The target is Activator of Hsp90 ATPase homologue 1/2-like C-terminal domain-containing protein, from Bacillales.

Target sequence: MNFDQRSVFIDADLDTVWKALTIDGSFSTWYAPGSEWTIPRLEAGEKAVFTLMPNEHNQLEEGEHVEMIFTIEEVIPNSRFSYSSDMDGLKFVFDLSPEEDGTRVHINMDGFELSLANLKAFAEGRELPNR

Starting minibinder: QSIIFMFQFPQYSEIPDDIEFIEGMIERVEKKLEELEKEGDDEMKKRFKKFLRVLLRTLKAHLEALQQ

Predicted starting complex, target first:
Amino acid sequence: MNFDQRSVFIDADLDTVWKALTIDGSFSTWYAPGSEWTIPRLEAGEKAVFTLMPNEHNQLEEGEHVEMIFTIEEVIPNSRFSYSSDMDGLKFVFDLSPEEDGTRVHINMDGFELSLANLKAFAEGRELPNR
Amino acid sequence: QSIIFMFQFPQYSEIPDDIEFIEGMIERVEKKLEELEKEGDDEMKKRFKKFLRVLLRTLKAHLEALQQ
Repeated sequence: MNFDQRSVFIDADLDTVWKALTIDGSFSTWYAPGSEWTIPRLEAGEKAVFTLMPNEHNQLEEGEHVEMIFTIEEVIPNSRFSYSSDMDGLKFVFDLSPEEDGTRVHINMDGFELSLANLKAFAEGRELPNR
Repeated sequence: QSIIFMFQFPQYSEIPDDIEFIEGMIERVEKKLEELEKEGDDEMKKRFKKFLRVLLRTLKAHLEALQQ
């Protein structure tokens, strides 16, 4: 099912998962080890900046970086965190819902399977499965 | 396919081992770069083109590795 590729069950409560998504030091750790995610103010309409650095997975050269500017769209505590790319307007939506004794996280698009696995491990206090 | 995978592919090598998928993505990125090159530049377009060029290099490197 396509929804299973866009979601992950996390054995942690909503508040723990919410913090993993919205605290920029935490987001940077699971989403983009070695690069920086900066969220000066966690409020709708504010900016967030992702700075991609050279790593084993990209073709950035030494001293090269790519800055991506996002606008925070929705901040609904323990429920929804969404933002859009200022470059092309594409919206990223993370939805949280209670499931069993934990949290289901869903993102509105494909391609996040490895990142969602990292989020699960991070929120559960385990080592990241994807480097 | 969405261009949003910048966070995934350049960071984690989440690019599927699927030659047809990668070739399709390369074509889409190349087409978008051509469109942007025809427009006037501003700071946001410069950032977007830089992102797309990195993505393109990454996709081509992955494709080459799969084809031996």

All structures and changes in binding here are a computer model's predictions, not measurements.

Neither Pro10 nor Gln11 in the binder's loop steadily touches the target. What does Pro10→Leu + Gln11→Asn do?

Prediction: The variant scores above the start, and both edits are kept. Leu10 meets target Leu52 and Asn58, its backbone hydrogen-bonding to Asn55 and Asn58. Asn11 bonds to target Tyr31's backbone and touches Ala32. Engaging two idle positions probably helps.

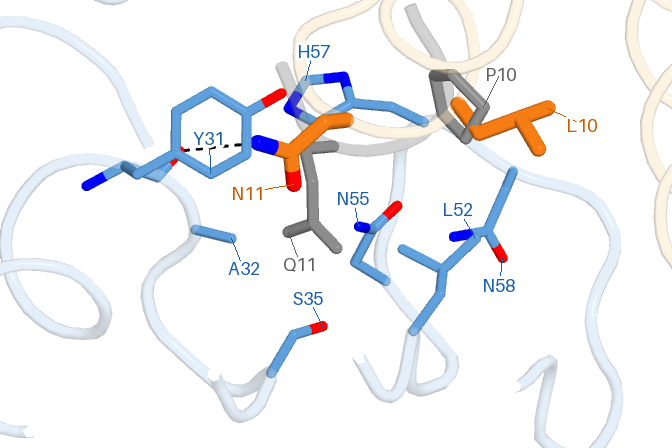
Pro10→Leu + Gln11→Asn near target Tyr31, Leu52 and Asn58, with old side chains gray, new ones orange and target residues blue. Only one of the repeated predictions is pictured each time, with dashes for its possible hydrogen bonds; the text goes by what most predictions agree on, which may be fewer bonds.

Loop Phe5 lies against target Met109, Asp110 and Gly111, and helix 2's Phe51 against target Val66 and Met68. How does Phe5→Arg + Phe51→Glu fare?

Prediction: It scores below the best design so far. Arg5 bonds to target Asp110's backbone, but Glu51 loses target Met68. Charges probably suit these largely nonpolar contacts poorly.

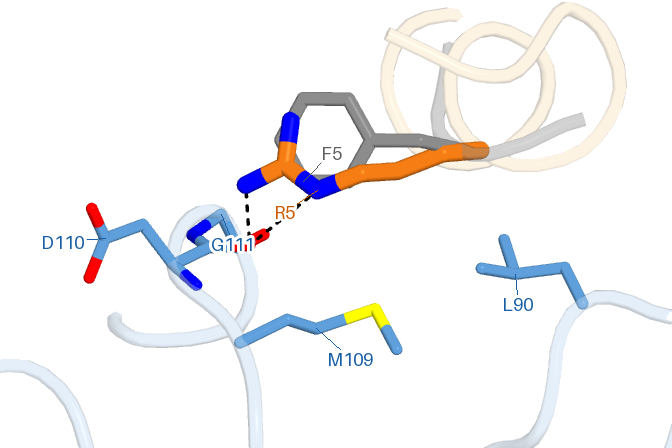
Phe5→Arg beside target Met109, Asp110 and Gly111.

Loop Gln8 touches target Phe112, while helix 2's Met44 touches target Asp86 and Met87. What follows from Gln8→Pro + Met44→Lys?

Prediction: This pair scores above the best design so far and carries forward. Pro8 nestles against target Phe92, Gly111 and Phe112, and Lys44 bonds to target Asp86's backbone. Proline may suit the aromatic rings, and lysine the acidic neighborhood.

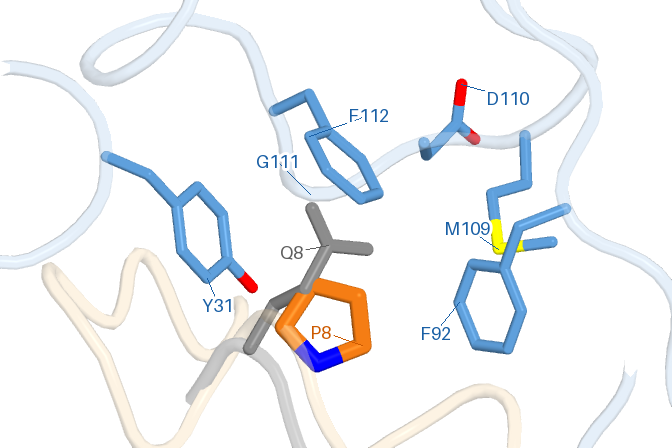
Gln8→Pro among target Phe92, Gly111 and Phe112.

Loop Phe9 rests on target Asp110 and Gly111, and helix 2's Phe48 on target Met87. What about Phe9→Met + Phe48→Leu?

Prediction: The result scores below the best design so far. Leu48 preserves its contact, whereas Met9 only grazes target His57, so lost packing at 9 may be the cost.

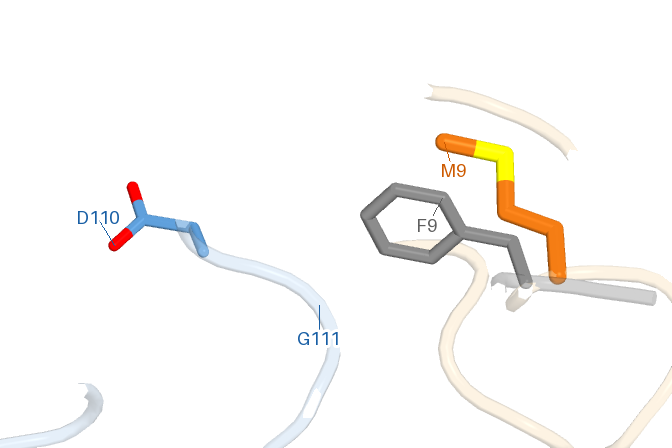
Phe9→Met by target Asp110 and Gly111.

Loop residues Ser13 and Glu14 merely brush target His57 and Leu114, respectively. How does Ser13→Glu + Glu14→Asp compare?

Prediction: It scores above the best design so far and replaces it. The binder shifts, Glu13 hydrogen-bonds to target His57, and Asp14 skims target Gly111. Glutamate's longer reach plausibly helps, though the shift obscures each edit's share.

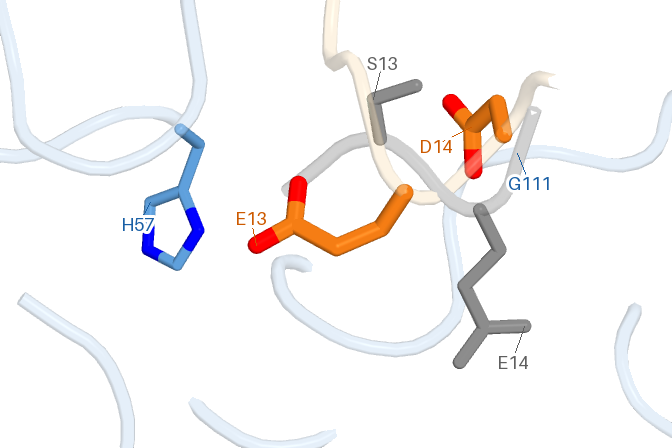
Ser13→Glu + Glu14→Asp near target His57 and Gly111, with the old binder overlaid on the new pose.

Loop Phe7 now lacks a steady contact, while Phe9 touches target Tyr31, Ala32, Gly111 and Phe112. Where does Phe7→Lys + Phe9→Gln land?

Prediction: It scores below the best design so far. Gln9 hydrogen-bonds to target Tyr31 and Ser115, and Lys7 touches target Gly111. Those bonds may not repay the removal of two aromatic rings.

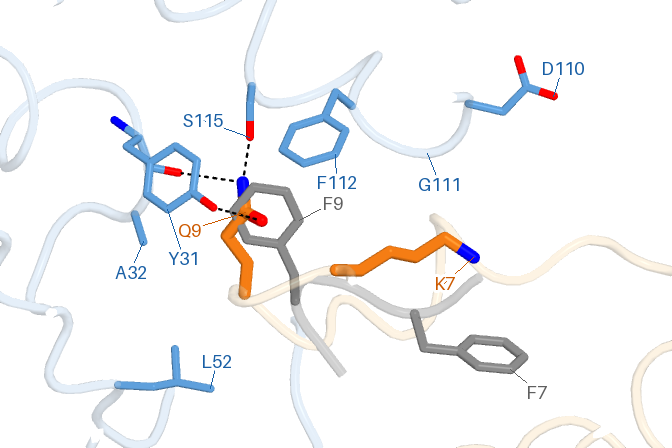
Phe7→Lys + Phe9→Gln near target Tyr31, Gly111 and Ser115.

Phe9 has those same partners. In helix 2, Phe48 touches target Met87 and Asp88, and His62 has no steady partner. What does Phe9→Gln + Phe48→Val + His62→Lys yield?

Prediction: The trio scores above the best design so far and is adopted. Gln9 lies against target Tyr31 and bonds to Ser115, Val48 retains target Met87, and Lys62 stays uninvolved. Glutamine is thus acceptable at 9, which casts suspicion on Lys7 in the previous variant.

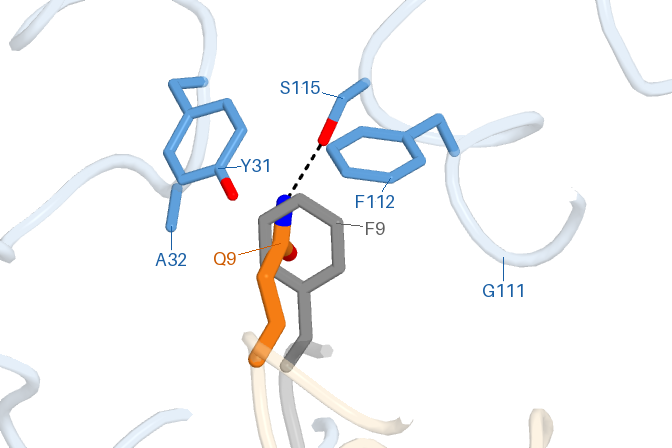
Phe9→Gln beside target Tyr31 and Ser115.

Gln9 bonds to target Ser115. Helix 2's Arg47 touches target Glu67 and Ile69 and forms a salt bridge with Asp86. What happens with Gln9→Ala + Arg47→Gln?

Prediction: The variant scores far below the best design so far. Ala9 keeps only target Tyr31, and Gln47 bonds to target Glu67's backbone. Losing both the serine bond and the salt bridge is the likely cause.

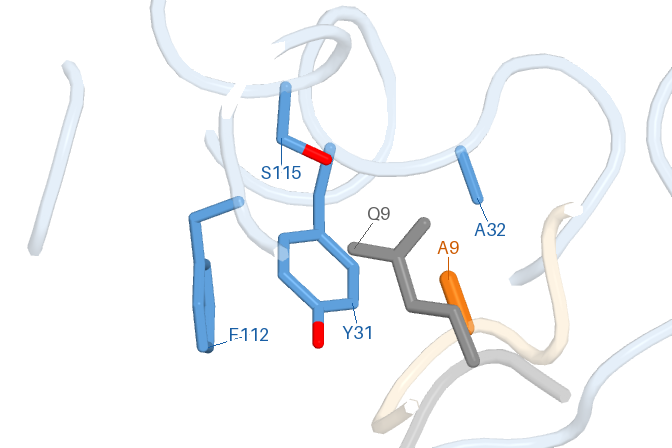
Gln9→Ala beside target Tyr31 and Ser115.

Loop Asn11 now touches target His57, and Arg47 pairs with target Asp86. How does Asn11→His + Arg47→His do?

Prediction: It scores below the best design so far. His11 keeps its contact and His47 bonds to target Glu67, but the salt bridge disappears. Shorter, mostly neutral histidine seems a poor substitute for arginine.

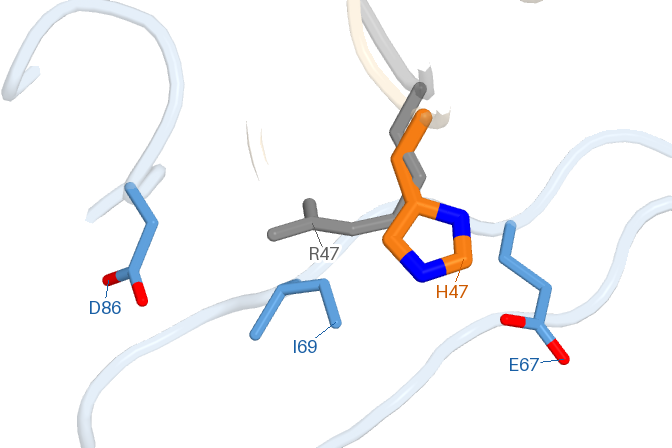
Arg47→His by target Glu67, Ile69 and Asp86.

Loop Ser2 grazes target Asp88. Helix 2's Arg57 bonds to target Gln59's backbone, touches Glu61 and forms a salt bridge with Glu64. What comes of Ser2→Lys + Arg57→Asp?

Prediction: This scores far below the best design so far, and no reliable binding position emerges. Aspartate at 57 would probably be repelled by the target's glutamates.

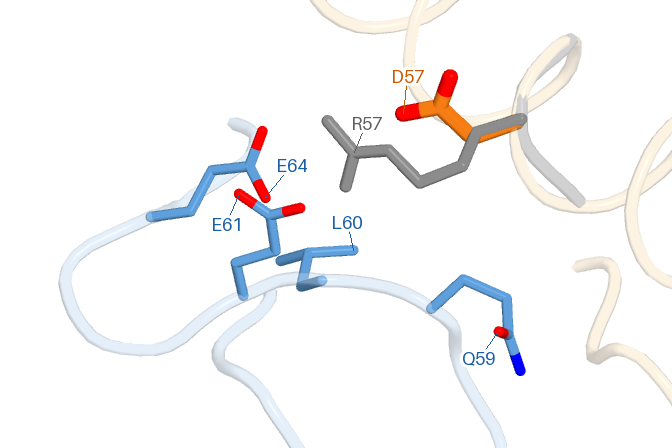
Arg57→Asp near target Gln59, Glu61 and Glu64, with the variant overlaid on the earlier pose.

Gln9 engages target Tyr31 and Ser115, and Arg57 the target's Gln59–Glu64 loop. What is the effect of Gln9→Arg + Arg57→His?

Prediction: The pair scores far below the best design so far and cannot be placed with confidence. Histidine may lack the reach and charge for target Glu64, while arginine may crowd position 9.

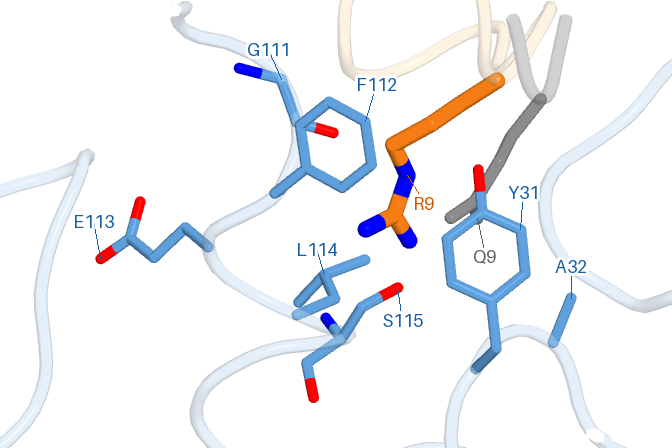
Gln9→Arg near target Tyr31 and Ser115, with the variant overlaid on the earlier pose.

Pro8 sits against target Phe92 and Phe112, and Glu13 bonds to target His57. How does Pro8→Leu + Glu13→Lys turn out?

Prediction: It scores below the best design so far. Leu8 reaches target Met68 and Phe70 but leaves Phe112, and Lys13 only brushes target His57 and Leu114. The missing histidine bond may contribute.

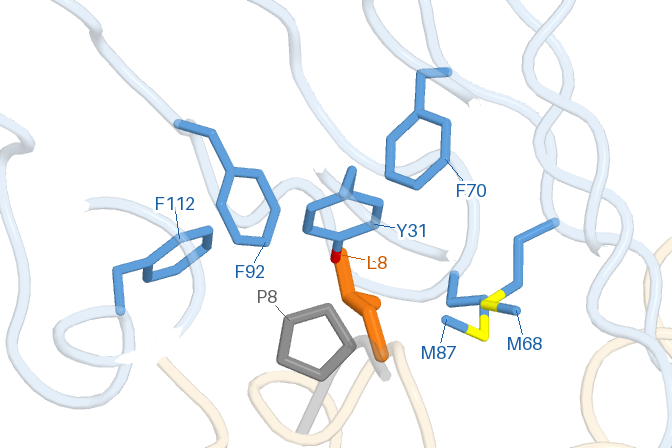
Pro8→Leu among target Met68, Phe70, Phe92 and Phe112.

The binder's terminal Gln1 touches target Leu90 and bonds to its backbone, while Pro8 contacts the two target phenylalanines. What does Gln1→Asn + Pro8→Leu bring?

Prediction: The combination scores below the best design so far. The shorter Asn1 loses steady contact, and Leu8 keeps only target Phe92. Both Leu8 variants surrender target Phe112, suggesting that proline fits better.

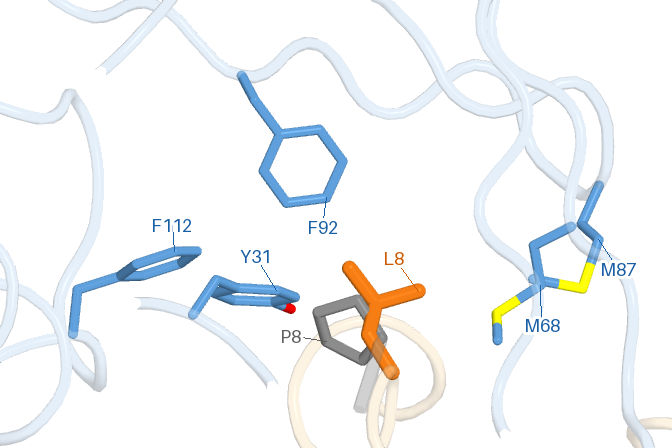
Pro8→Leu beside target Phe92 and Phe112.

Gln1 holds target Leu90, and Leu10 touches target Leu52 and Val66. What about Gln1→Asp + Leu10→Phe?

Prediction: It scores below the best design so far. Phe10 adds no partners, and Asp1 loses steady contact. As with asparagine, the side chain at 1 may be too short.

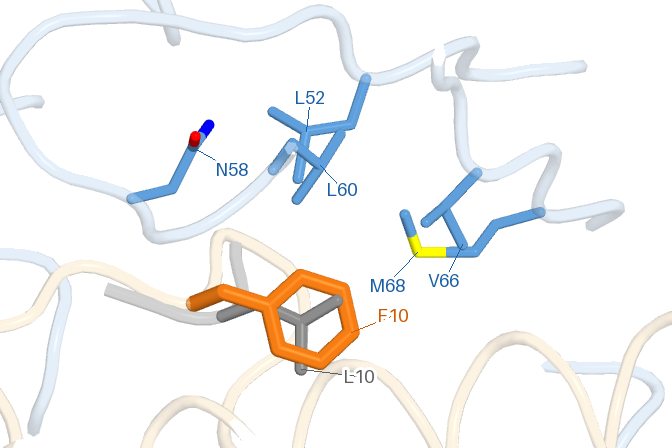
Leu10→Phe beside target Leu52 and Val66.

Phe5 now covers target Met87 and Asp88, Glu13 bonds to target His57, and Arg57 pairs with target Glu64. How does Phe5→Ala + Glu13→Met + Arg57→Glu fare?

Prediction: The variant scores far below the best design so far. The binder moves: Ala5 meets target Asp88 and Leu90, Met13 turns to target Leu114, Ser115 and Asn130, and Glu57 keeps only target Gln59. Charge reversal at 57 is again a suspect, though other contacts vanish too.

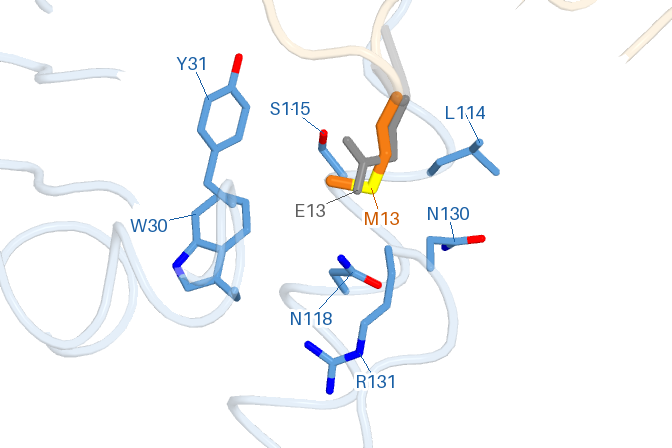
Glu13→Met near target Leu114, Ser115 and Asn130, with the old binder overlaid on the new pose.

Loop Tyr12 shares a backbone hydrogen bond with target His57 and touches Gln59. Glu13 also bonds to that histidine, and Asp14 skims target Gly111. What follows from Tyr12→Phe + Glu13→Arg + Asp14→Asn?

Prediction: These edits score far below the best design so far. In a shifted pose, Phe12 meets target Leu52 and Asn58, Arg13 bonds to target Tyr31's backbone and Ser115, and Asn14 to target Gly111's backbone. The new bonds apparently cannot replace those to target His57.

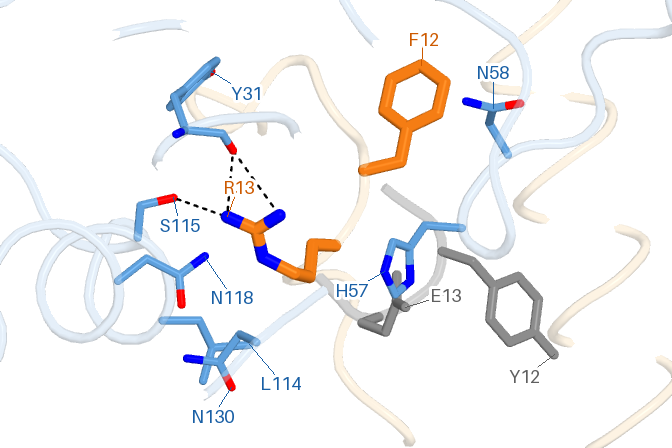
Tyr12→Phe + Glu13→Arg near target Tyr31, His57 and Ser115, with the old binder overlaid on the new pose.

Pro8 contacts target Phe92 and Phe112, and Arg47 pairs with target Asp86. Where does Pro8→Trp + Arg47→His land?

Prediction: It scores far below the best design so far. Trp8 trades its partners for target Tyr31, Phe50, Met68 and Phe70, and His47 again lacks the salt bridge. Gln9 also loses target Ser115, so the bulky ring may disturb the loop.

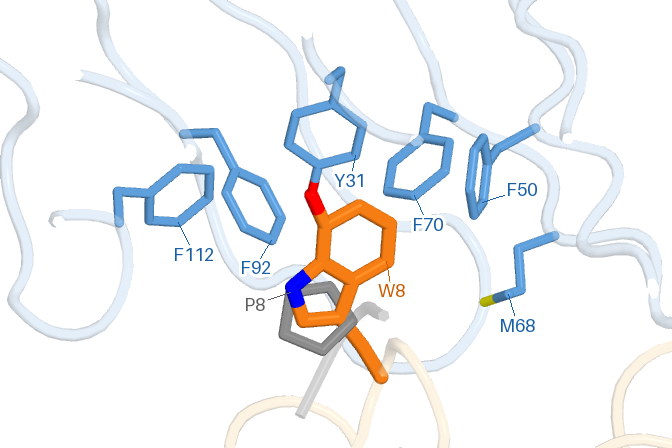
Pro8→Trp among target Tyr31, Phe50, Met68 and Phe70.

Tyr12 engages target His57 and Gln59, and Lys44 bonds to target Asp86's backbone. What does Tyr12→Phe + Lys44→Asn do?

Prediction: It scores about level with the best design so far, which stays. Phe12 preserves both contacts, Asn44 only grazes target Asp86, and Arg47 switches its salt bridge to target Glu67. The tyrosine hydroxyl and lysine's bond seem dispensable.

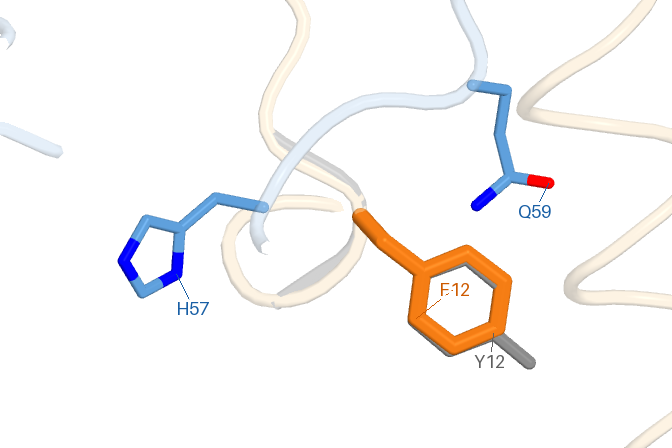
Tyr12→Phe beside target His57 and Gln59.

The overall best design carries Gln8→Pro + Phe9→Gln + Pro10→Leu + Gln11→Asn + Ser13→Glu + Glu14→Asp + Met44→Lys + Phe48→Val + His62→Lys. It scores far above the start, with a confidently predicted interface.

Final sequence: QSIIFMFPQLNYEDIPDDIEFIEGMIERVEKKLEELEKEGDDEKKKRVKKFLRVLLRTLKAKLEALQQ

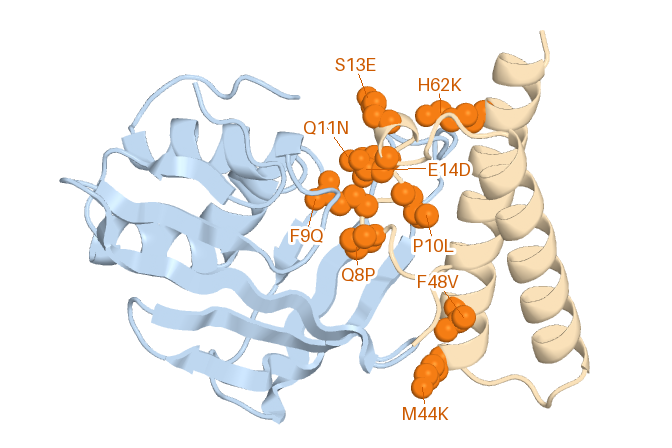
The final complex, with the target pale blue, the binder pale orange and side chains changed from the start as orange spheres.

Because edits always came together, individual preferences remain inferences. In the binder's loop, the predictions favor compact Pro8 against target Phe92 and Phe112, Leu10 against target Leu52 and Val66, and Phe5 over target Met87. They also favor polar side chains with enough reach: Gln1 for target Leu90's backbone, Gln9 for target Ser115 and Glu13 for target His57. Either tyrosine or phenylalanine serves at 12.

Along helix 2, they favor nonpolar Val48, Phe51 and Val54 over target Met87, Met68, Val66 and Leu60. Long, positive side chains flank this patch, with Arg47 facing target Asp86 and Glu67, and Lys50 and Arg57 facing target Glu64. The predictions argue against bulk at 8, shorter residues at 1, charges at 5 and 51, positive residues at 13 and, above all, giving up arginine at 47 or 57.